Editing a nanobody against Streptomyces Immunity protein 10

Target, Immunity protein 10 from Streptomyces: MSNAVNRPEWLVRVVAVQENVPDSCFIVGIAEDEYGEGRYLTLQSGLEEPGEQERRLGLDSYCVVNETGGVHYGGIESVALSADQISFRFTSEAVGALSLPDQEMTLDIAPGSDVQNLRDGLRRVLTYGNPDKFPAELHI

Starting nanobody: DVQLQASGGGSVQAGGSLRLSCVASQNIFFFGNFGWYRQVPGSQRERVALINPFVIPDAGSVEGRFTISRDNAKNSIYLQMNNLKPEDSAVYYCRAKMGRDYWGQGTQVTVSS

Backbone model:
């Protein structure tokens, strides 16, 4: 049952999209505070295509990490992004791994956020590696 | 189960530089929130510098004089402190937040005028 009470779960106040060459990863992050003390969601990928061992181990997609210390490869079924809101639908496995309250998550995005950079980052990170783990629907 | 060991503190004259190091005892599996904090007796710990995906590296920098960096091959983070002032004297702590908080034991920095 979706939450019908007033506000989305939390407000995105920080958007980060970065290549981290020393760590060989690409990162898209959204967070409720710039210090990472609250809630956040990061999507990470490699900078190069997954190798054979990664494919065999199921480590061949974007990886979702949140403030609970949860980690899950893949697990996003859909993403919708507008100028002021982002919505996700997660698999039930991802909900368990990330300790989410619901398969659906809708967040308002604070005015002045770099939404275009977020859009570009999401397109890149969510289509990294194994196509079976790409979201079935991307409305970004 | 993650242990953090801070080192590199000491005494230095005003205007000098120090580099603090923080070594983690085990592999850090994913990119997390890492930072340096400082505390003088009778005060709360204050954030000095952070490294995480949400903040460009100059956040929490003390007037641009302190720079945080990371070396994943050594499971280490560093704090480069330049142009030190007596008011920078404090115990400096490293922190890793990865679901749970992990704190180093602290290293004393003393800046004499």
């Amino acid at each position: 049952m979706s939450n019908a009470v007033n506000r989305p779960e939390w407000l995105v106040r920080v958007v980060a999209v970065q290549e981290n060459v020393p760590d060989s990863c690409f990162i898209v992050g959204i967070a409720e505070d710039e210090y990472g003390e609250g809630r956040y969601l990061t999507l990470q990928s490699g900078l190069e295509e997954p190798g054979e061992q990664e494919r065999r181990l199921g480590l061949d997609s974007y990886c979702v990490v949140n403030e609970t210390g949860g980690v899950h490869y893949g697990g996003i079924e859909s993403v919708a992004l507008s100028a002021d809101q982002i919505s996700f639908r997660f698999t039930s496995e991802a909900v368990g791994a990330l300790s989410l309250p619901d398969q659906e998550m809708t967040l308002d995005i604070a005015p002045g956020s770099d939404v275009q950079n977020l859009r570009d980052g999401l397109r890149r990170v969510l289509t990294y590696g194994n196509p079976d783990k790409f979201p079935a629907e991307l409305h970004i | 189960d993650v242990q953090l060991q801070a080192s590199g503190g000491g005494s230095v004259q005003a205007g000098g530089s120090l580099r603090l190091s923080c070594v983690a005892s085990q592999n850090i599996f994913f990119f997390g929130n890492f930072g340096w904090y400082r505390q003088v007796p009778g005060s709360q710990r204050e954030r000095v510098a952070l490294i995480n995906p949400f903040v460009i590296p100059d956040a929490g920098s003390v007037e641009g004089r302190f720079t945080i960096s990371r070396d994943n091959a050594k499971n280490s983070i560093y704090l480069q402190m330049n142009n030190l002032k007596p008011e920078d004297s404090a115990v400096y702590y490293c922190r890793a937040k990865m679901g749970r908080d992990y704190w180093g034991q602290g290293t004393q920095v003393t800046v004499s005028s």

All structures and binding changes described here were computed from predicted interfaces, not measured.

Mutant 1. The p.Pro53Ile/p.Phe54Tyr variant lost predicted affinity against the starting design, which remained the reference. In the binder's CDR2 loop, Pro53 had made a backbone hydrogen bond to target Gln18, while Phe54 lay against target Gly29, Ala31, Gly36, Tyr40 and Thr42. An added hydroxyl may have fitted poorly there, but the mutant could not be placed reliably, so its contacts were unknown.

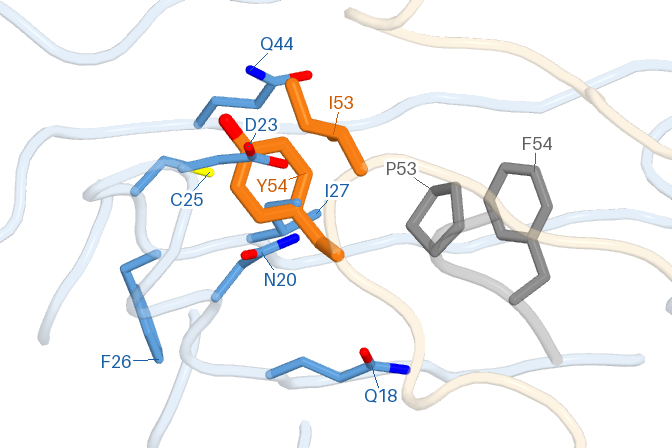
The p.Pro53Ile/p.Phe54Tyr edits are overlaid on the reference pose, with old side chains gray, new ones orange, and target residues including Gln18, Ile27 and Gln44 blue. Here and below, any dashes link polar atoms that lie close in one sampled model; the text counts only contacts that most of the models share.

Mutant 2. When p.Phe31Met/p.Asn33Tyr/p.Phe54Thr/p.Gly99Tyr was modeled, the complex was destabilized. In CDR1, binder Phe31 had rested on target Gln44, and binder Asn33 had hydrogen-bonded to the backbone of target Gly36. Threonine probably could not cover the surface under the binder's Phe54 ring, though no dependable structure emerged to show which edit mattered.

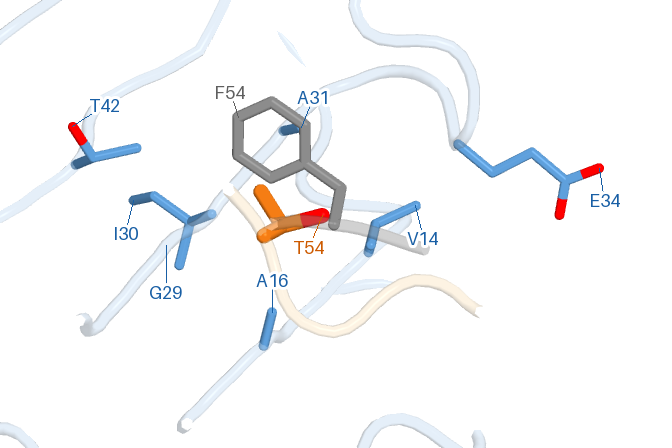
The p.Phe54Thr edit is overlaid on the reference pose near target Gly29, Ala31 and Thr42.

Mutant 3. Introducing p.Phe31Tyr/p.Asn33Thr was predicted to lower binding. The edits altered the residues that met target Gln44 and Gly36, adding a hydroxyl to the ring and shortening the polar side chain. The resulting arrangement was uncertain and offered no explanation for the loss.

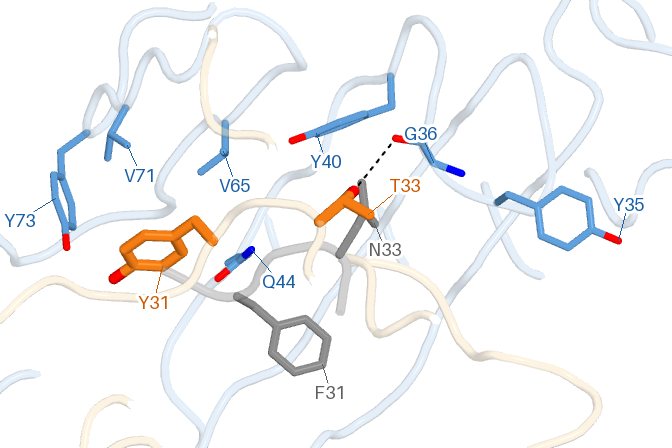
The p.Phe31Tyr/p.Asn33Thr edits appear with target Gly36, Gln44 and Val65.

Mutant 4. The p.Phe54Tyr/p.Met98Phe variant underperformed the reference in predicted binding. Binder Phe54 had been broadly engaged, whereas Met98 in CDR3 had only grazed target Gly69. With no trustworthy model of the new complex, neither edit could be singled out.

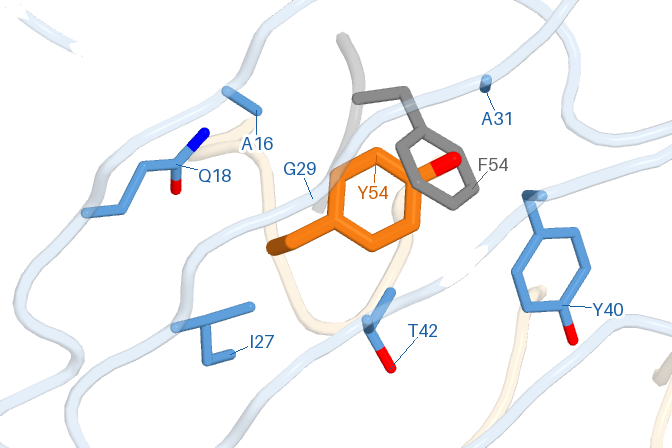
The p.Phe54Tyr edit is superimposed on the reference pose beside target Gly29, Ala31 and Tyr40.

Mutant 5. The p.Phe31Tyr/p.Asn33Thr/p.Pro53Ile/p.Pro57Lys variant gained predicted affinity and became the reference. Binder Tyr31 met target Val65 instead of Gln44, while binder Thr33 lacked the old bond to target Gly36. Binder Ile53 kept the backbone bond to target Gln18 and added hydrophobic contact with target Ile27. Where proline had made no lasting contact, binder Lys57 formed a salt bridge with target Glu34 and leaned on target Tyr35. Since the CDR1 edits alone had lost in mutant 3, the CDR2 pair apparently made the difference.

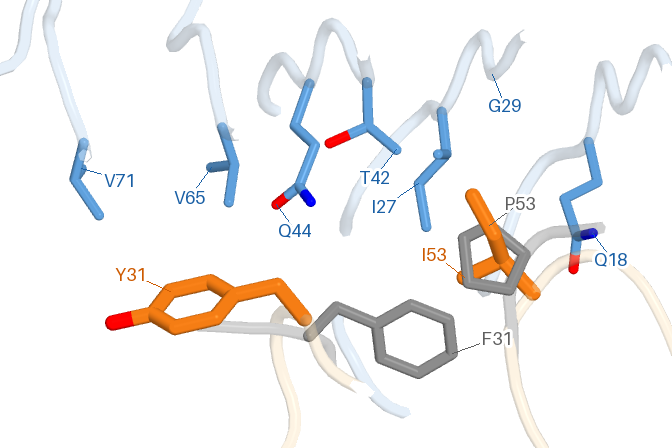
The p.Phe31Tyr/p.Pro53Ile edits appear with target Gln18, Ile27, Thr42 and Val65.

Mutant 6. Modeling p.Leu50Phe/p.Ile53Pro/p.Gly99Leu strongly destabilized the complex. Binder Leu50 had contacted target Tyr35, binder Ile53 had reached target Ile27, and binder Gly99 had skimmed target Glu67, Thr68 and Gly69. Larger side chains at 50 and 99 may have crowded these surfaces, but the mutant's placement was too doubtful to tell.

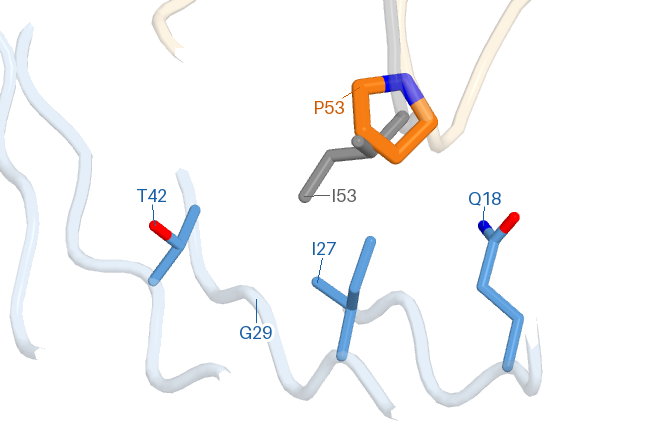
The p.Ile53Pro edit is overlaid on the reference pose near target Gln18, Ile27 and Thr42.

Mutant 7. Introducing p.Phe30Trp/p.Gly32Pro/p.Phe54Leu/p.Gly99Leu sharply lowered predicted binding. Of the replaced binder residues, only Phe54 had been closely packed, against a patch including target Val14, Ala16, Gly29 and Tyr40. No clear binding mode remained. Losing that flat ring, or restricting the backbone where glycines had been, could each have contributed.

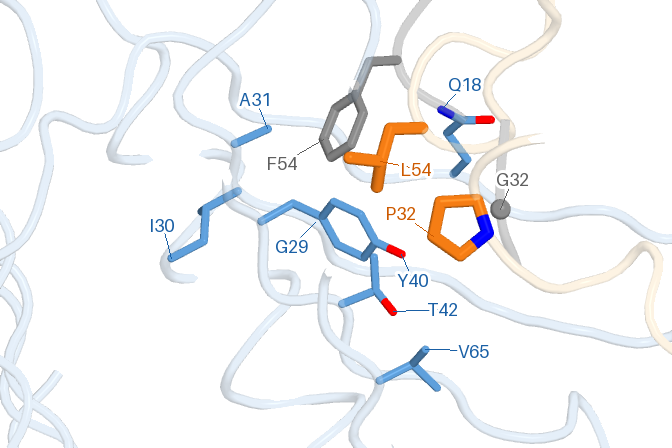
The p.Gly32Pro/p.Phe54Leu edits appear with target Gly29, Ala31 and Tyr40.

Mutant 8. Computed binding of the p.Phe29Pro/p.Lys97Leu variant fell short of the reference. Binder Phe29 had no stable partner on the target, but binder Lys97 had lain against target Glu37. Leucine removed a positive charge beside that acid, and proline may have distorted CDR1, although the new complex was too poorly defined to check either idea.

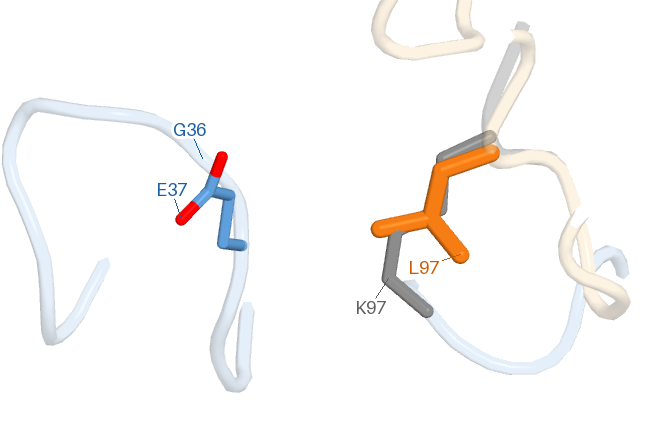
The p.Lys97Leu edit is shown beside target Gly36 and Glu37.

Mutant 9. The p.Phe30Tyr/p.Val55Ile variant gained affinity in the model and was carried forward. Binder position 30 stayed peripheral. Binder Val55 had only brushed target Glu34, whereas the larger isoleucine packed against target Val14, Glu34 and Tyr35, a plausible but unisolated source of the gain. Hydrogen bonds also moved: binder Thr33 and Tyr37 gained them with target Gly36 and Glu37, while binder Asn52 and Asn72 lost theirs with target Glu34 and Asp23.

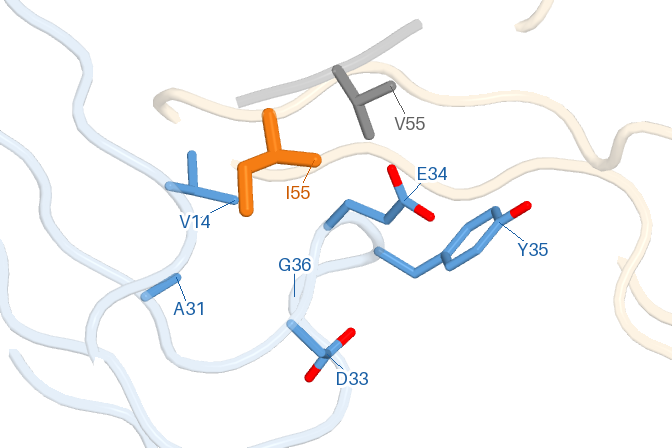
The p.Val55Ile edit appears with target Val14, Glu34 and Tyr35.

Mutant 10. When p.Tyr30His/p.Leu50Lys/p.Ile53Leu/p.Phe54Lys was modeled, the complex was greatly destabilized. Binder Leu50 had touched target Tyr35 and Glu37, and binder Ile53 and Phe54 had covered largely nonpolar strand residues, including target Ala16, Ile27 and Ala31. The mutant found no convincing orientation, perhaps because burying lysine there would strip water from its charge without compensation.

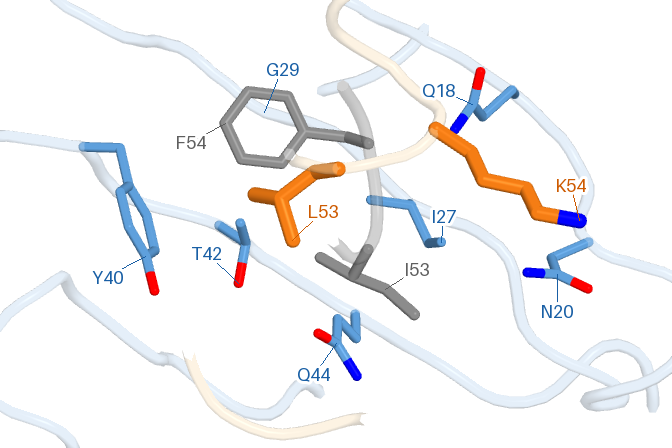
The p.Ile53Leu/p.Phe54Lys edits are superimposed on the reference pose near target Ile27, Gly29 and Tyr40.

Mutant 11. Introducing p.Tyr31Gly/p.Phe34Tyr reduced predicted binding. Binder Tyr31 had covered target Val65 and Val71, but glycine made only glancing contact with target Tyr40 and Val65. Binder position 34 had no persistent target contact before or after, so removing the ring from the valines was the likelier cause.

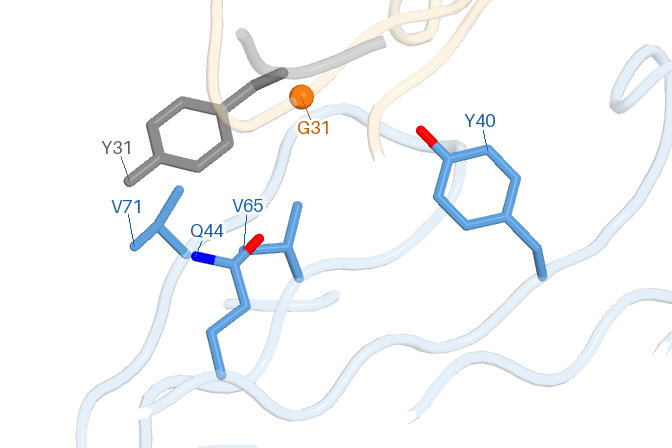
The p.Tyr31Gly edit is shown with target Tyr40, Val65 and Val71.

Mutant 12. The p.Lys57Pro/p.Asp58Tyr variant trailed far behind the reference in predicted binding. Proline could not keep the salt bridge from binder Lys57 to target Glu34, and tyrosine added bulk where binder Asp58 had lightly touched target Tyr35. Either might have unsettled the fit to this target loop, but the new contacts could not be established.

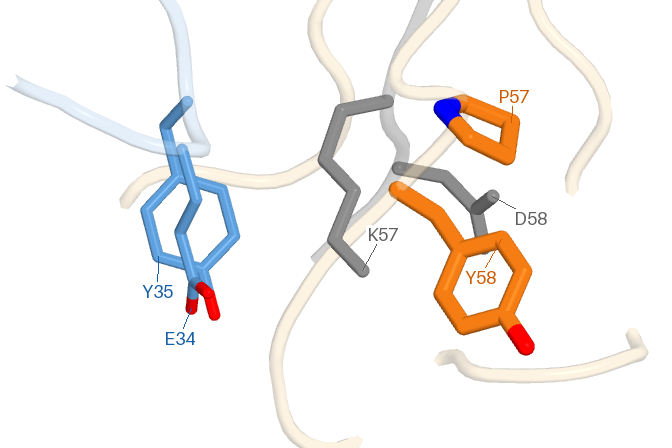
The p.Lys57Pro/p.Asp58Tyr edits appear beside target Glu34 and Tyr35.

Mutant 13. The p.Tyr31Phe/p.Ile55Gly variant gained computed affinity and became the reference. Binder Phe31 kept target Val65 and Val71 and added Gln44 and Cys63, while binder Gly55 gave up the isoleucine's packing. The nanobody shifted, with its Ile53 forming a backbone-to-backbone hydrogen bond with target Glu34 and its Thr33 switching from target Gly36 to Tyr35. Binder Tyr37 lost its bond to target Glu37. Glycine's flexibility may have allowed a rearrangement worth more than the lost contacts.

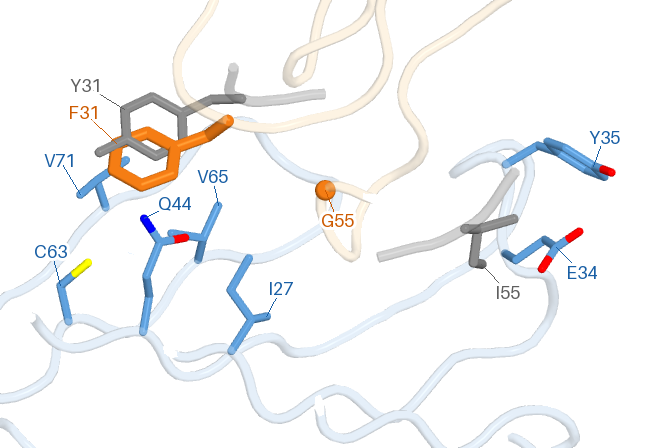
The p.Tyr31Phe/p.Ile55Gly edits appear with target Glu34, Gln44, Cys63 and Val65.

Mutant 14. With p.Phe31Tyr/p.Phe34Tyr/p.Phe54Tyr, the modeled complex was severely destabilized. Binder Phe31 had sat on the target's Val65 patch and binder Phe54 on its Ala16 patch, while binder Phe34 had no regular target contact. Each edit added a hydroxyl, which can be costly to bury, but without a credible structure the loss could not be traced to any one ring.

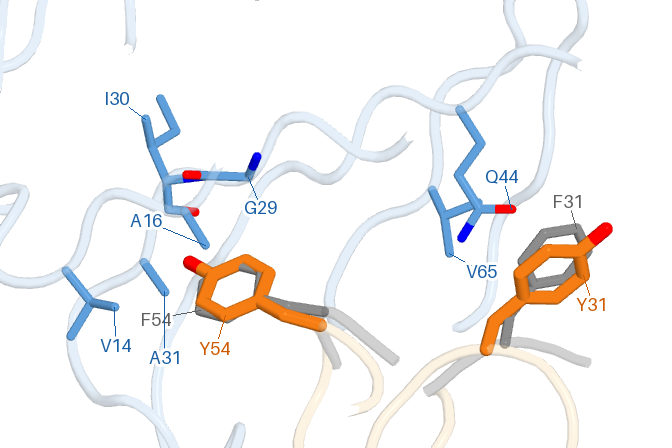
The p.Phe31Tyr/p.Phe54Tyr edits are shown with target Val14, Ala16, Gln44 and Val65.

Mutant 15. Introducing p.Phe54Tyr/p.Met98Phe left predicted binding about the same, and the reference was kept. Binder Tyr54 retained the phenylalanine's partners. Binder Phe98 added target Val71 to the methionine's contacts with Val65 and Gly69, and binder Gly99 gained a backbone hydrogen bond with target Glu67, yet neither brought an evident net benefit. The same edits had lost in mutant 4, suggesting that their effect depended on the surrounding sequence and pose.

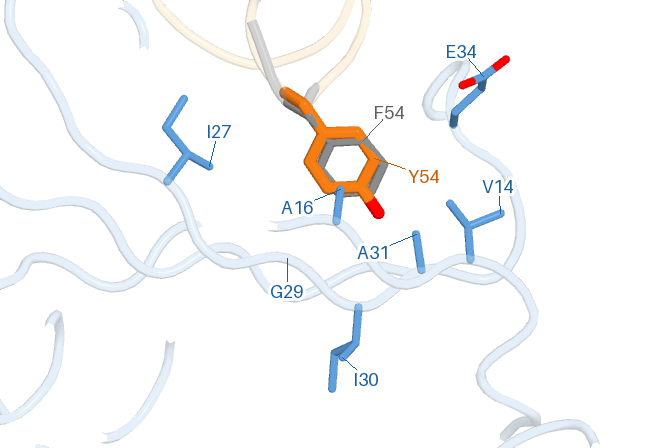
The p.Phe54Tyr edit appears with target Val14, Ala16, Gly29 and Glu34.

Mutant 16. The p.Tyr30Pro/p.Phe31Tyr/p.Met98Phe variant outperformed the reference in predicted binding and replaced it. Binder Pro30 just reached target Gln44, while binder Tyr31 held target Val65 and Val71 but released Gln44 and Cys63. Binder Phe98 again extended to target Val71, accompanied by the bond from binder Gly99 to target Glu67. Binder Lys97 gained contact with target Glu37, and binder Thr33 lost its hydrogen bond. Rings sharing the valine patch may have helped, though no edit was tested alone.

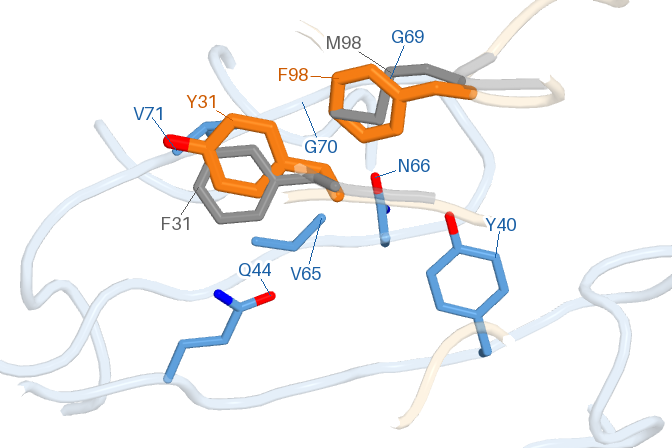
The p.Phe31Tyr/p.Met98Phe edits appear with target Val65, Gly69 and Val71.

Mutant 16 was the best design overall and was predicted to bind far better than the start, from which it differed by p.Phe30Pro/p.Phe31Tyr/p.Asn33Thr/p.Pro53Ile/p.Val55Gly/p.Pro57Lys/p.Met98Phe.

Final nanobody: DVQLQASGGGSVQAGGSLRLSCVASQNIFPYGTFGWYRQVPGSQRERVALINIFGIKDAGSVEGRFTISRDNAKNSIYLQMNNLKPEDSAVYYCRAKFGRDYWGQGTQVTVSS

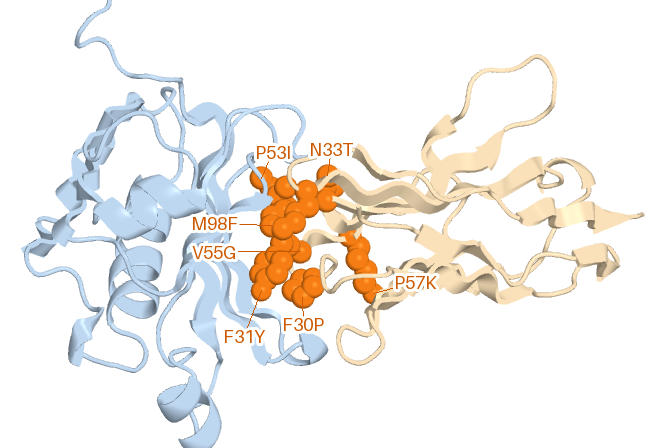
The whole final complex shows the target in pale blue and the binder in pale orange, with side chains that differ from the start as orange spheres.

For this target, the predictions favored hydrophobic cover on the strands. That meant aromatic rings at binder positions 31 and 98 over target Val65 and Val71, phenylalanine at 54 over target Val14, Ala16 and Gly29, and isoleucine at 53 against target Tyr40. Whether tyrosine could stand in for phenylalanine depended on context, and glycine at 55 suited the final pose.

Around the target's acidic loop, they favored binder Arg95 and Lys97 beside target Glu37, with binder Thr33, Arg47, Leu50 and Asp58 surrounding target Tyr35. Binder Arg70 paired with target Asp23, and the backbones of binder Ile53 and Gly99 bonded to those of target Glu34 and Glu67. Binder Lys57 was retained, although its earlier salt bridge was not among the final contacts.

The predictions disfavored designs with a nonaromatic residue at binder position 31 or 54, a bulky one at 99, or replacements for binder Leu50, Lys57 or Lys97. Each of those edits came with others, so these cautions rest on combinations rather than isolated tests.